# Fitting a Minibinder to Ribosome-Binding Factor A

A binder for this site on ribosome-binding factor A, from an unclassified Pelagibacteraceae bacterium, faces a problem of mixed chemistry. One target helix carries greasy leucines and a valine among serines and charged residues, while the neighboring strands mix charges with aromatic rings. The greasy groups benefit from being covered, but a polar group that gives up its water needs a new partner.

Target sequence: MDNKPSFRTKKVELSIKRLVSEYLVTQKDYLLKFPTVRFEITEVKVSKDLRFAKIYLIHNISEEDFKEFNKLYLREIQSLIARTLTSKYTPKISLIFDESFQESLKVQSLLDKL

Starting binder, a 69-residue miniprotein: NLEGLSPEERVEELERRRAVRPLRRRSNTLNRQIRAVRENPDASDADYDAIHAGLKAIADSLEAIEAAM

This is the structural model for those sequences.
């Protein structure tokens, strides 16, 4: 194990990205409430003290539906991370809609057509 | 691709490329700024909002060019 803070942060970020992506693919109960939703995790940023993790993602649902998804499933995702990470601390997660990345994809799609 | 276009069609295509080129450059700049803002621990919601607004303006301009085709 490398003891450098930036390397540890990156390792935790990759682990969280993998776990949450796998959860969204394999645990499909949320599709009963949100049948057309598609999620893609774009980035995970963990604070240097490892206490907080921002999970950036894009989706195709409304802001209100995304808030409801958080109410229903965020605690389960938090619990999965706590059970699976081997680190001393488990970061408190938040799911953040990546507006800029989604708009960037739209721009690129238009540029490809033109 | 200008090949096979009439002279009038070539003019239209070159004008379209001229309109699109600065939008492509601005998009590339804003994409670099997304990465920079993410690596900045002091970045604010306003920094993110400004980037998003810029990208939305580019998308709107590109949609207008597409609609004129």
């Amino acid at each position: 194990m490398d003891n450098k803070p930036s390397f540890r942060t990156k390792k935790v970020e990759l682990s969280i990205k993998r776990l949450v992506s796998e959860y969204l693919v394999t645990q499909k109960d949320y599709l009963l409430k949100f049948p057309t939703v598609r999620f893609e995790i774009t980035e995970v940023k963990v604070s240097k003290d490892l206490r907080f993790a921002k999970i950036y993602l894009i989706h195709n649902i409304s802001e209100e539906d995304f808030k409801e998804f958080n109410k229903l499933y965020l605690r389960e995702i938090q619990s999965l991370i706590a059970r699976t990470l081997t680190s001393k601390y488990t970061p408190k997660i938040s799911l953040i809609f990546d507006e800029s990345f989604q708009e960037s994809l739209k721009v690129q799609s238009l540029l490809d057509k033109l | 691709n200008l090949e096979g276009l009439s002279p009038e069609e070539r003019v239209e295509e070159l004008e379209r490329r001229r309109a699109v080129r600065p939008l492509r450059r601005r998009s590339n700049t804003l994409n670099r700024q997304i990465r920079a803002v993410r690596e900045n621990p002091d970045a604010s919601d306003a920094d993110y909002d400004a980037i998003h607004a810029g990208l939305k303006a580019i998308a709107d301009s590109l949609e207008a060019i597409e609609a004129a085709m």

Each round tested mutations on the baseline, meaning the best design up to that point, and every mutation was in the binder. All structures and binding effects here were computed rather than measured.

## Round 1: S27V and R38V

S27V with R38V was strongly disfavored by the calculation. In the binder's first helix, S27 had only grazed target V107 and L111, while R38 had formed salt bridges with target E43 and D98. Valine cannot make those bridges, a plausible cost, but the variant could not be placed reliably and neither mutation was tested alone.

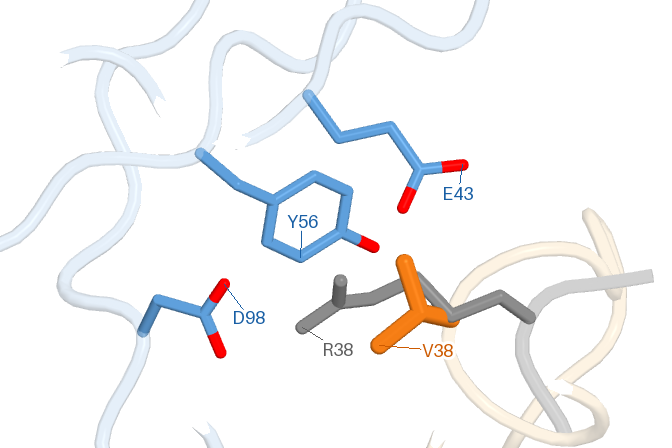
R38V laid onto the baseline pose near target E43, Y56 and D98, with the old side chain gray, the new one orange and target residues blue. Only one of the repeated predictions is pictured each time, with dashes for its possible hydrogen bonds; a bond that most other predictions lack is treated as absent in the text.

## Round 2: L55I and E63D

For L55I and E63D, both in the second helix, the predicted effect was strongly negative. Binder L55 had rested against target S100, E103 and S104, and binder E63 had paired with target K106 while touching L110. Isoleucine branches nearer the backbone and aspartate is shorter, so either might have spoiled the fit. No trustworthy pose emerged to settle it.

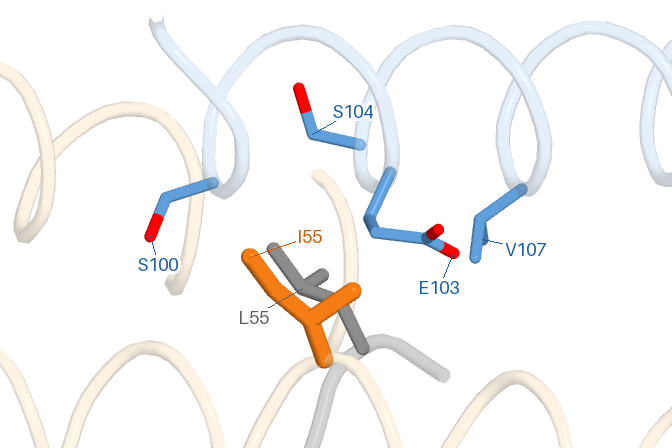
L55I beside target S100, E103, S104 and V107.

## Round 3: S27D and K56I

S27D plus K56I left the prediction about the same, and the baseline stayed. The aspartate made fuller contact with target V107 and L111, while the isoleucine, in the second helix, leaned on target E103 as lysine had. Pressing a charge against greasy residues may have offered little.

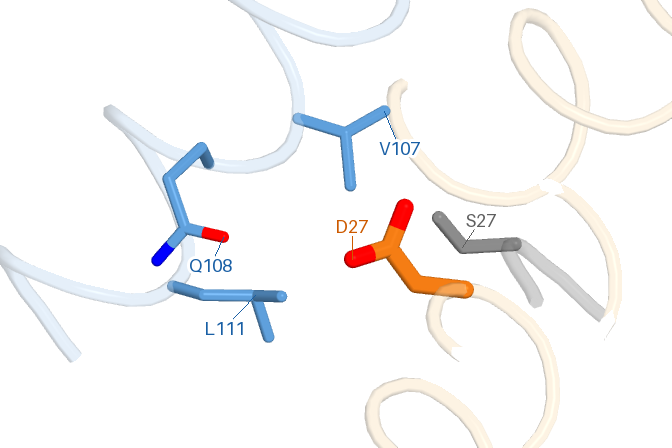
S27D with target V107, Q108 and L111.

## Round 4: S27T and I51V

S27T and I51V together were neither favored nor disfavored. Threonine settled against target V107 and L111, and binder position 51 still only skimmed target S100. Elsewhere, binder P41 reached target K48, but binder N31 lost its hydrogen bond to target S104 and binder H52 left target E103. Gains and losses may have canceled.

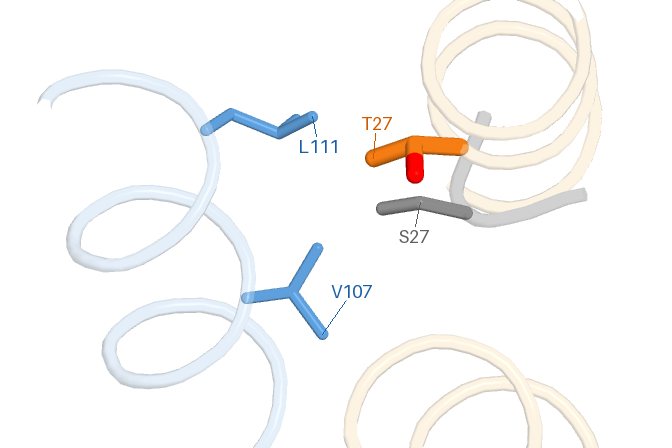
S27T next to target V107 and L111.

## Round 5: E63Y

E63Y, tried alone, had an essentially neutral predicted effect. Tyrosine gave up the salt bridge to target K106 and lay against both that lysine and L110, while binder Y48 gained a hydrogen bond to target Y56. The bridge thus seemed replaceable, perhaps because a ring can cover lysine's hydrocarbon stem.

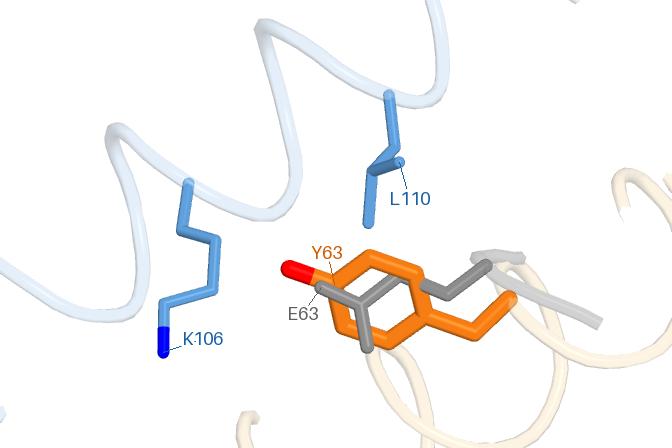
E63Y alongside target K106 and L110.

## Round 6: A59L and E66P

The pairing of A59L and E66P was disfavored by the calculation. Leucine added target V107 to alanine's contact with K106, but proline surrendered a salt bridge to target K113 and merely brushed L114. Binder E63 also lost its bridge. Crowding by leucine or distortion by proline could each have unsettled the second helix.

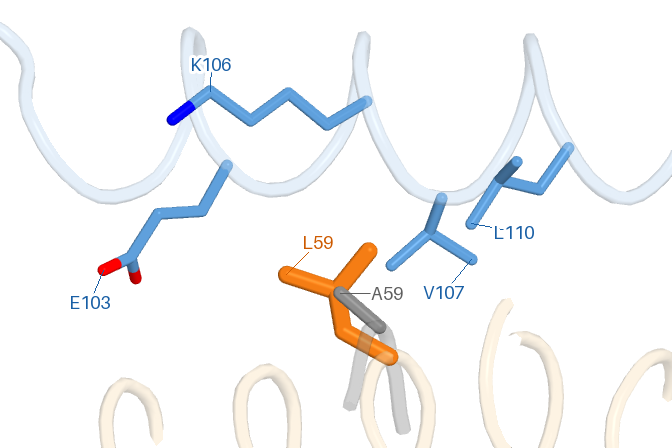
A59L among target E103, K106, V107 and L110.

## Round 7: R16L and E63R

With R16L and E63R, the prediction hardly moved. Position 16, in the binder's first helix, lost its faint touch on target L114. Binder R63 stayed on target L110 but could not pair with the positive K106, again suggesting that this salt bridge was dispensable.

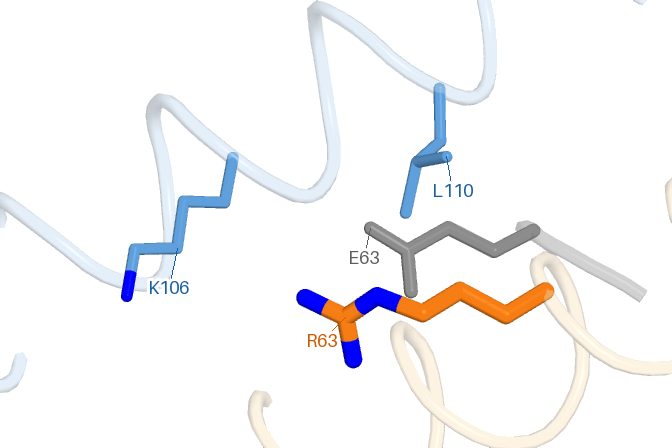
E63R near target K106 and L110.

## Round 8: V20A and E63D

V20A combined with E63D had a negative predicted effect. Both shortened side chains nearly lost their partners: target L114 for alanine, target K106 and L110 for aspartate. Binder L62 and I65 also came off L114. Since other variants had tolerated losing the salt bridge, thinner coverage of the target's leucines seemed the likelier cause.

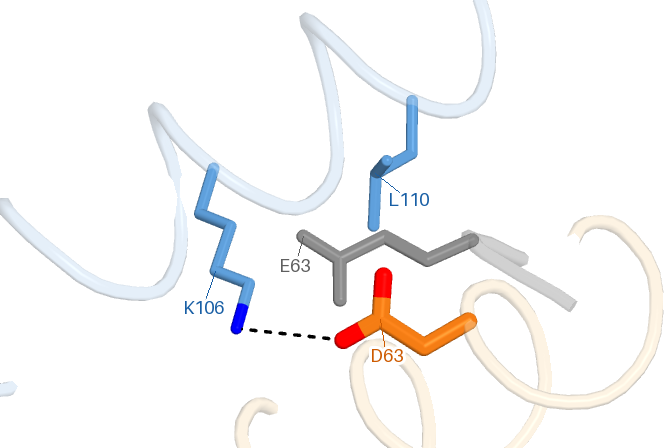
E63D with target K106 and L110.

## Round 9: R38Y and E66I

R38Y with E66I was favored by the calculation and became the new baseline. Tyrosine gave up arginine's salt bridges but stayed against target E43 and hydrogen-bonded to D98. Isoleucine traded the bridge to target K113 for packing across L110, K113 and L114, although binder L62 and M69 left L114. Either exchange could have helped, since exposed salt bridges compete with water and often contribute little.

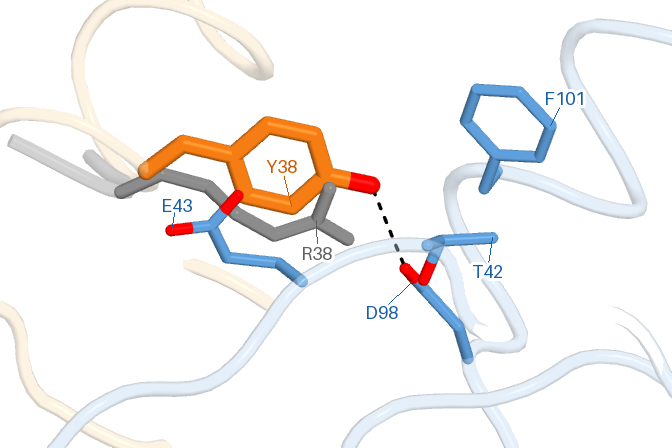
R38Y near target T42, E43, D98 and F101, with the old binder laid onto the new pose.

## Round 10: R24M and I58V

Adding R24M and I58V made no appreciable difference to the prediction, and neither was kept. Methionine, in the first helix, covered target L111 as arginine had, and valine, in the second, retained target V107. Hydrocarbon contact apparently sufficed at both spots.

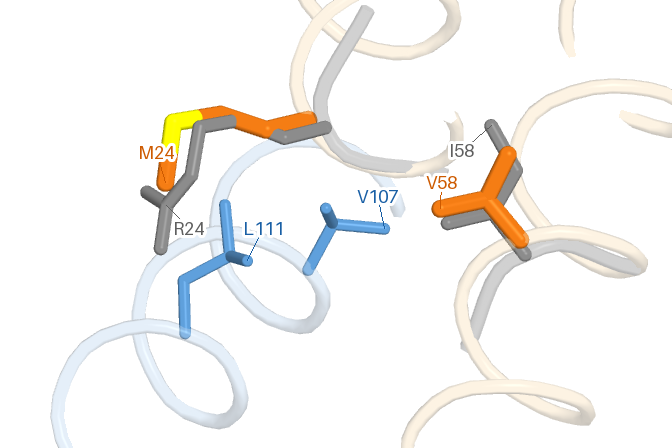
R24M and I58V beside target V107 and L111.

## Round 11: A43I and L55D

A43I and L55D produced a large negative predicted effect, leaving no dependable pose. A43, in the binder's connecting loop, had scarcely met target K45, whereas binder L55 had nestled among target S100, E103, S104 and V107. Burying an acid beside E103 was the likelier problem, though the two mutations were not separated.

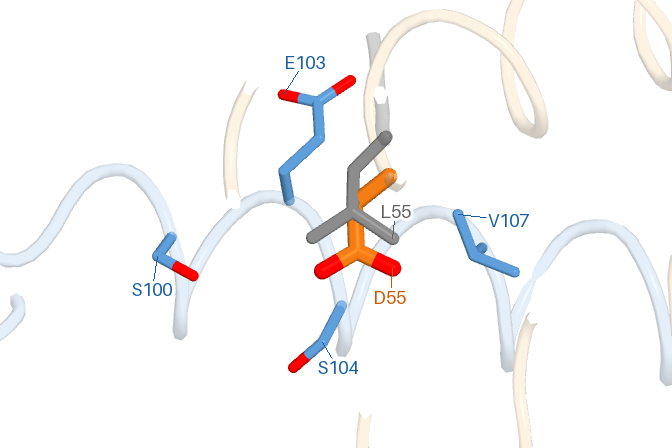
L55D with target S100, E103, S104 and V107.

## Round 12: N40Q

For N40Q, the predicted effect was neutral. The backbone of this binder loop residue had hydrogen-bonded to target K45, while glutamine kept no consistent contact. That bond appeared to matter little.

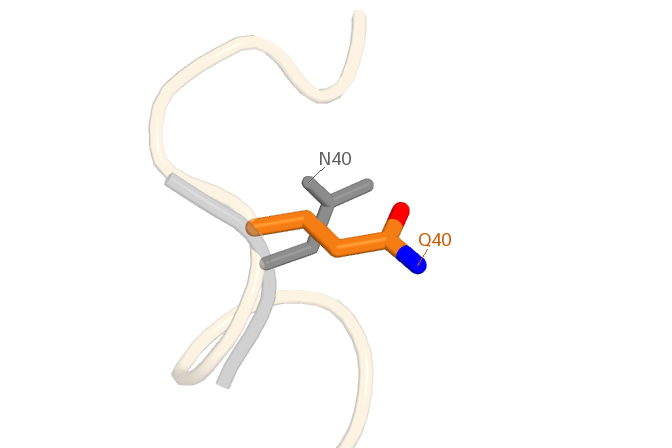
N40Q, with the old binder laid onto the new pose and no target residue near enough to draw.

## Round 13: A59Y

A59Y on its own was disfavored. Tyrosine reached beyond target K106 to V107 and L110, yet binder Y48 and H52 lost their backbone hydrogen bonds to target S100, and binder K56 left target E103. As may have happened with leucine here, extra bulk probably propped the helices apart.

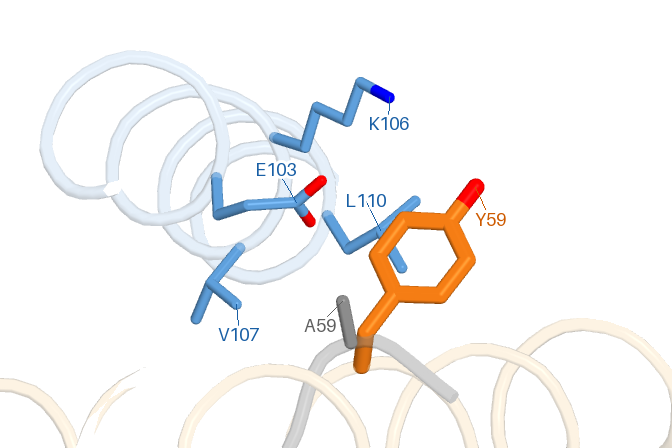
A59Y amid target E103, K106, V107 and L110.

## Round 14: H52V and K56Q

When H52V and K56Q entered the second helix, the predicted effect was negative. Valine still touched target E99 and S100 but lacked histidine's hydrogen bonds to them and its contact with E103. Glutamine preserved lysine's contact with target E103, which cast suspicion on the histidine's removal without proving it responsible.

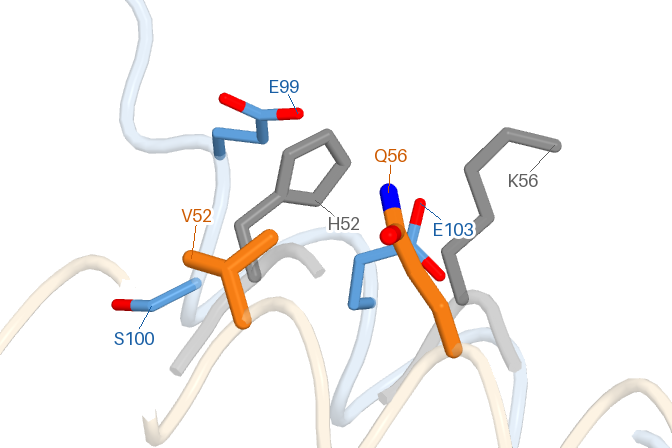
H52V and K56Q near target E99, S100 and E103.

## Round 15: V37Y

The single mutation V37Y had a positive predicted effect and joined the baseline. Valine, near the end of the first helix, had offered only a backbone hydrogen bond to target K45. Tyrosine kept it, lay against K45 and Y56 on the target's strands, and hydrogen-bonded to Y56. A ring tipped with a hydroxyl seemed well matched to this partly polar surface.

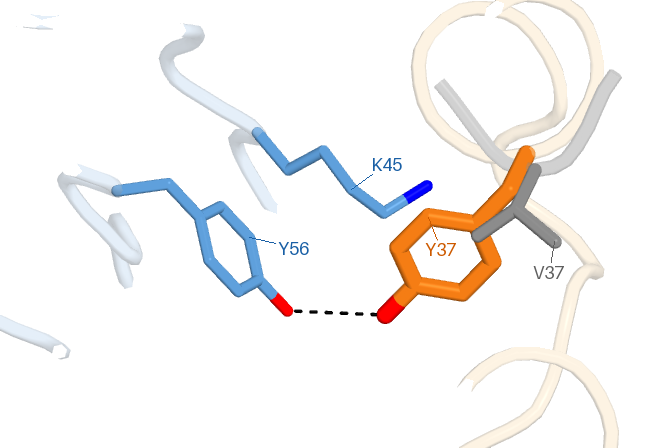
V37Y beside target K45 and Y56.

## Round 16: I65F

I65F came out level in the calculation and was not retained. Near the binder's C-terminus, phenylalanine covered target L114 as isoleucine had, while binder V20 replaced R16 against that same leucine. The larger side chain found no additional partner.

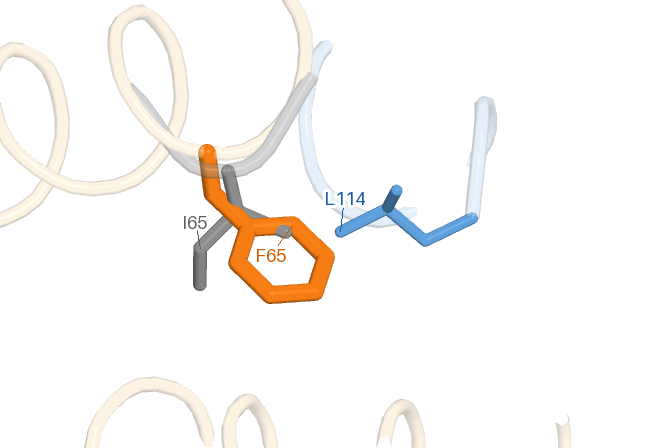
I65F next to target L114.

## Round 17: D42K

The charge reversal D42K was neither favored nor disfavored, so aspartate stayed. In the binder's loop, a salt bridge with target K48 became a close approach of like charges, and neighboring contacts shuffled. The contacts did not explain why this cost so little.

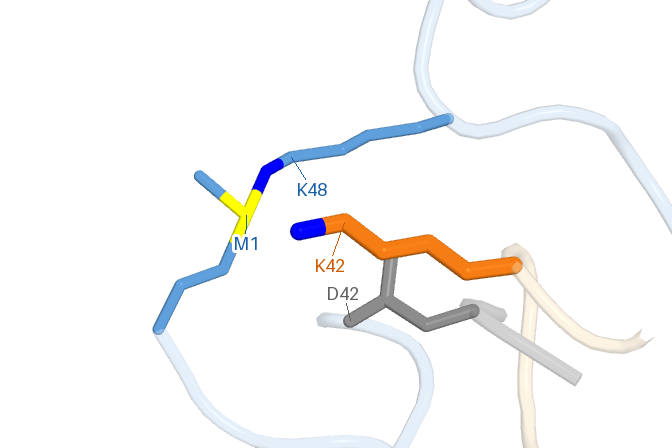
D42K with target M1 and K48.

## Round 18: I34L and L55F

Together, I34L and L55F were favored by the calculation, and both were kept. Leucine, in the first helix, added target F101 to the existing contact with S100. Phenylalanine held target E103 and S104 while exchanging S100 for V107. More hydrophobic contact may have outweighed a lost hydrogen bond from binder N31 to target S104, though neither mutation could be credited alone.

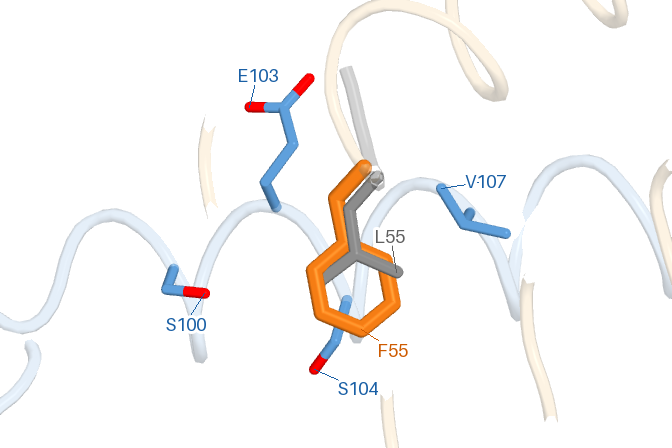
L55F among target S100, E103, S104 and V107.

## The resulting design

The best design came from round 18 and carried I34L, V37Y, R38Y, L55F and E66I. The calculation strongly favored it over the start and modelled its interface with confidence.

Final sequence: NLEGLSPEERVEELERRRAVRPLRRRSNTLNRQLRAYYENPDASDADYDAIHAGFKAIADSLEAIIAAM

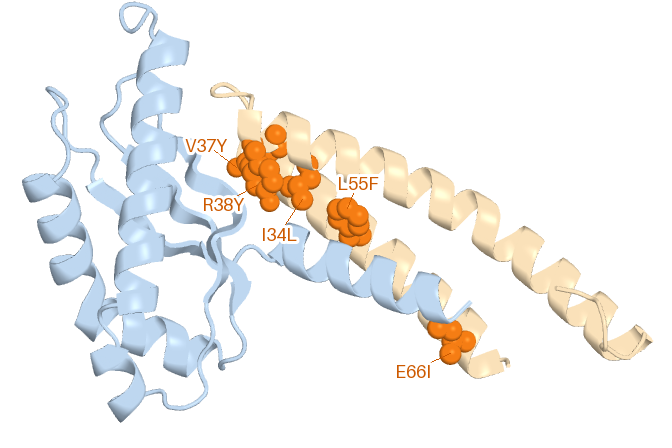
The whole final complex, with the target pale blue, the binder pale orange and side chains that differ from the start as orange spheres.

## What this target wants from a binder

The predictions favored hydrophobic coverage along the target helix, with binder F55 and I58 on V107, L62 on L110 and L111, and I65 and I66 around L114. Binder L34 extended that coverage to target F101. Toward the strands, they favored rings that could also hydrogen-bond: binder Y37 at target K45 and Y56, Y38 at E43 and D98, and the retained Y48 and H52 around D98 to S100. Only V37Y showed its benefit in isolation.

The calculations argued for keeping binder position 59 small. Paired mutations also cautioned, less directly, against aspartate or isoleucine at 55, valine at 27, 38 or 52, proline at 66, and shorter side chains at 20 and 63. The salt bridges from binder positions 42 and 63 appeared optional. Overall, the predictions favored side chains that covered the target's greasy patches and met its polar groups without crowding the two surfaces apart.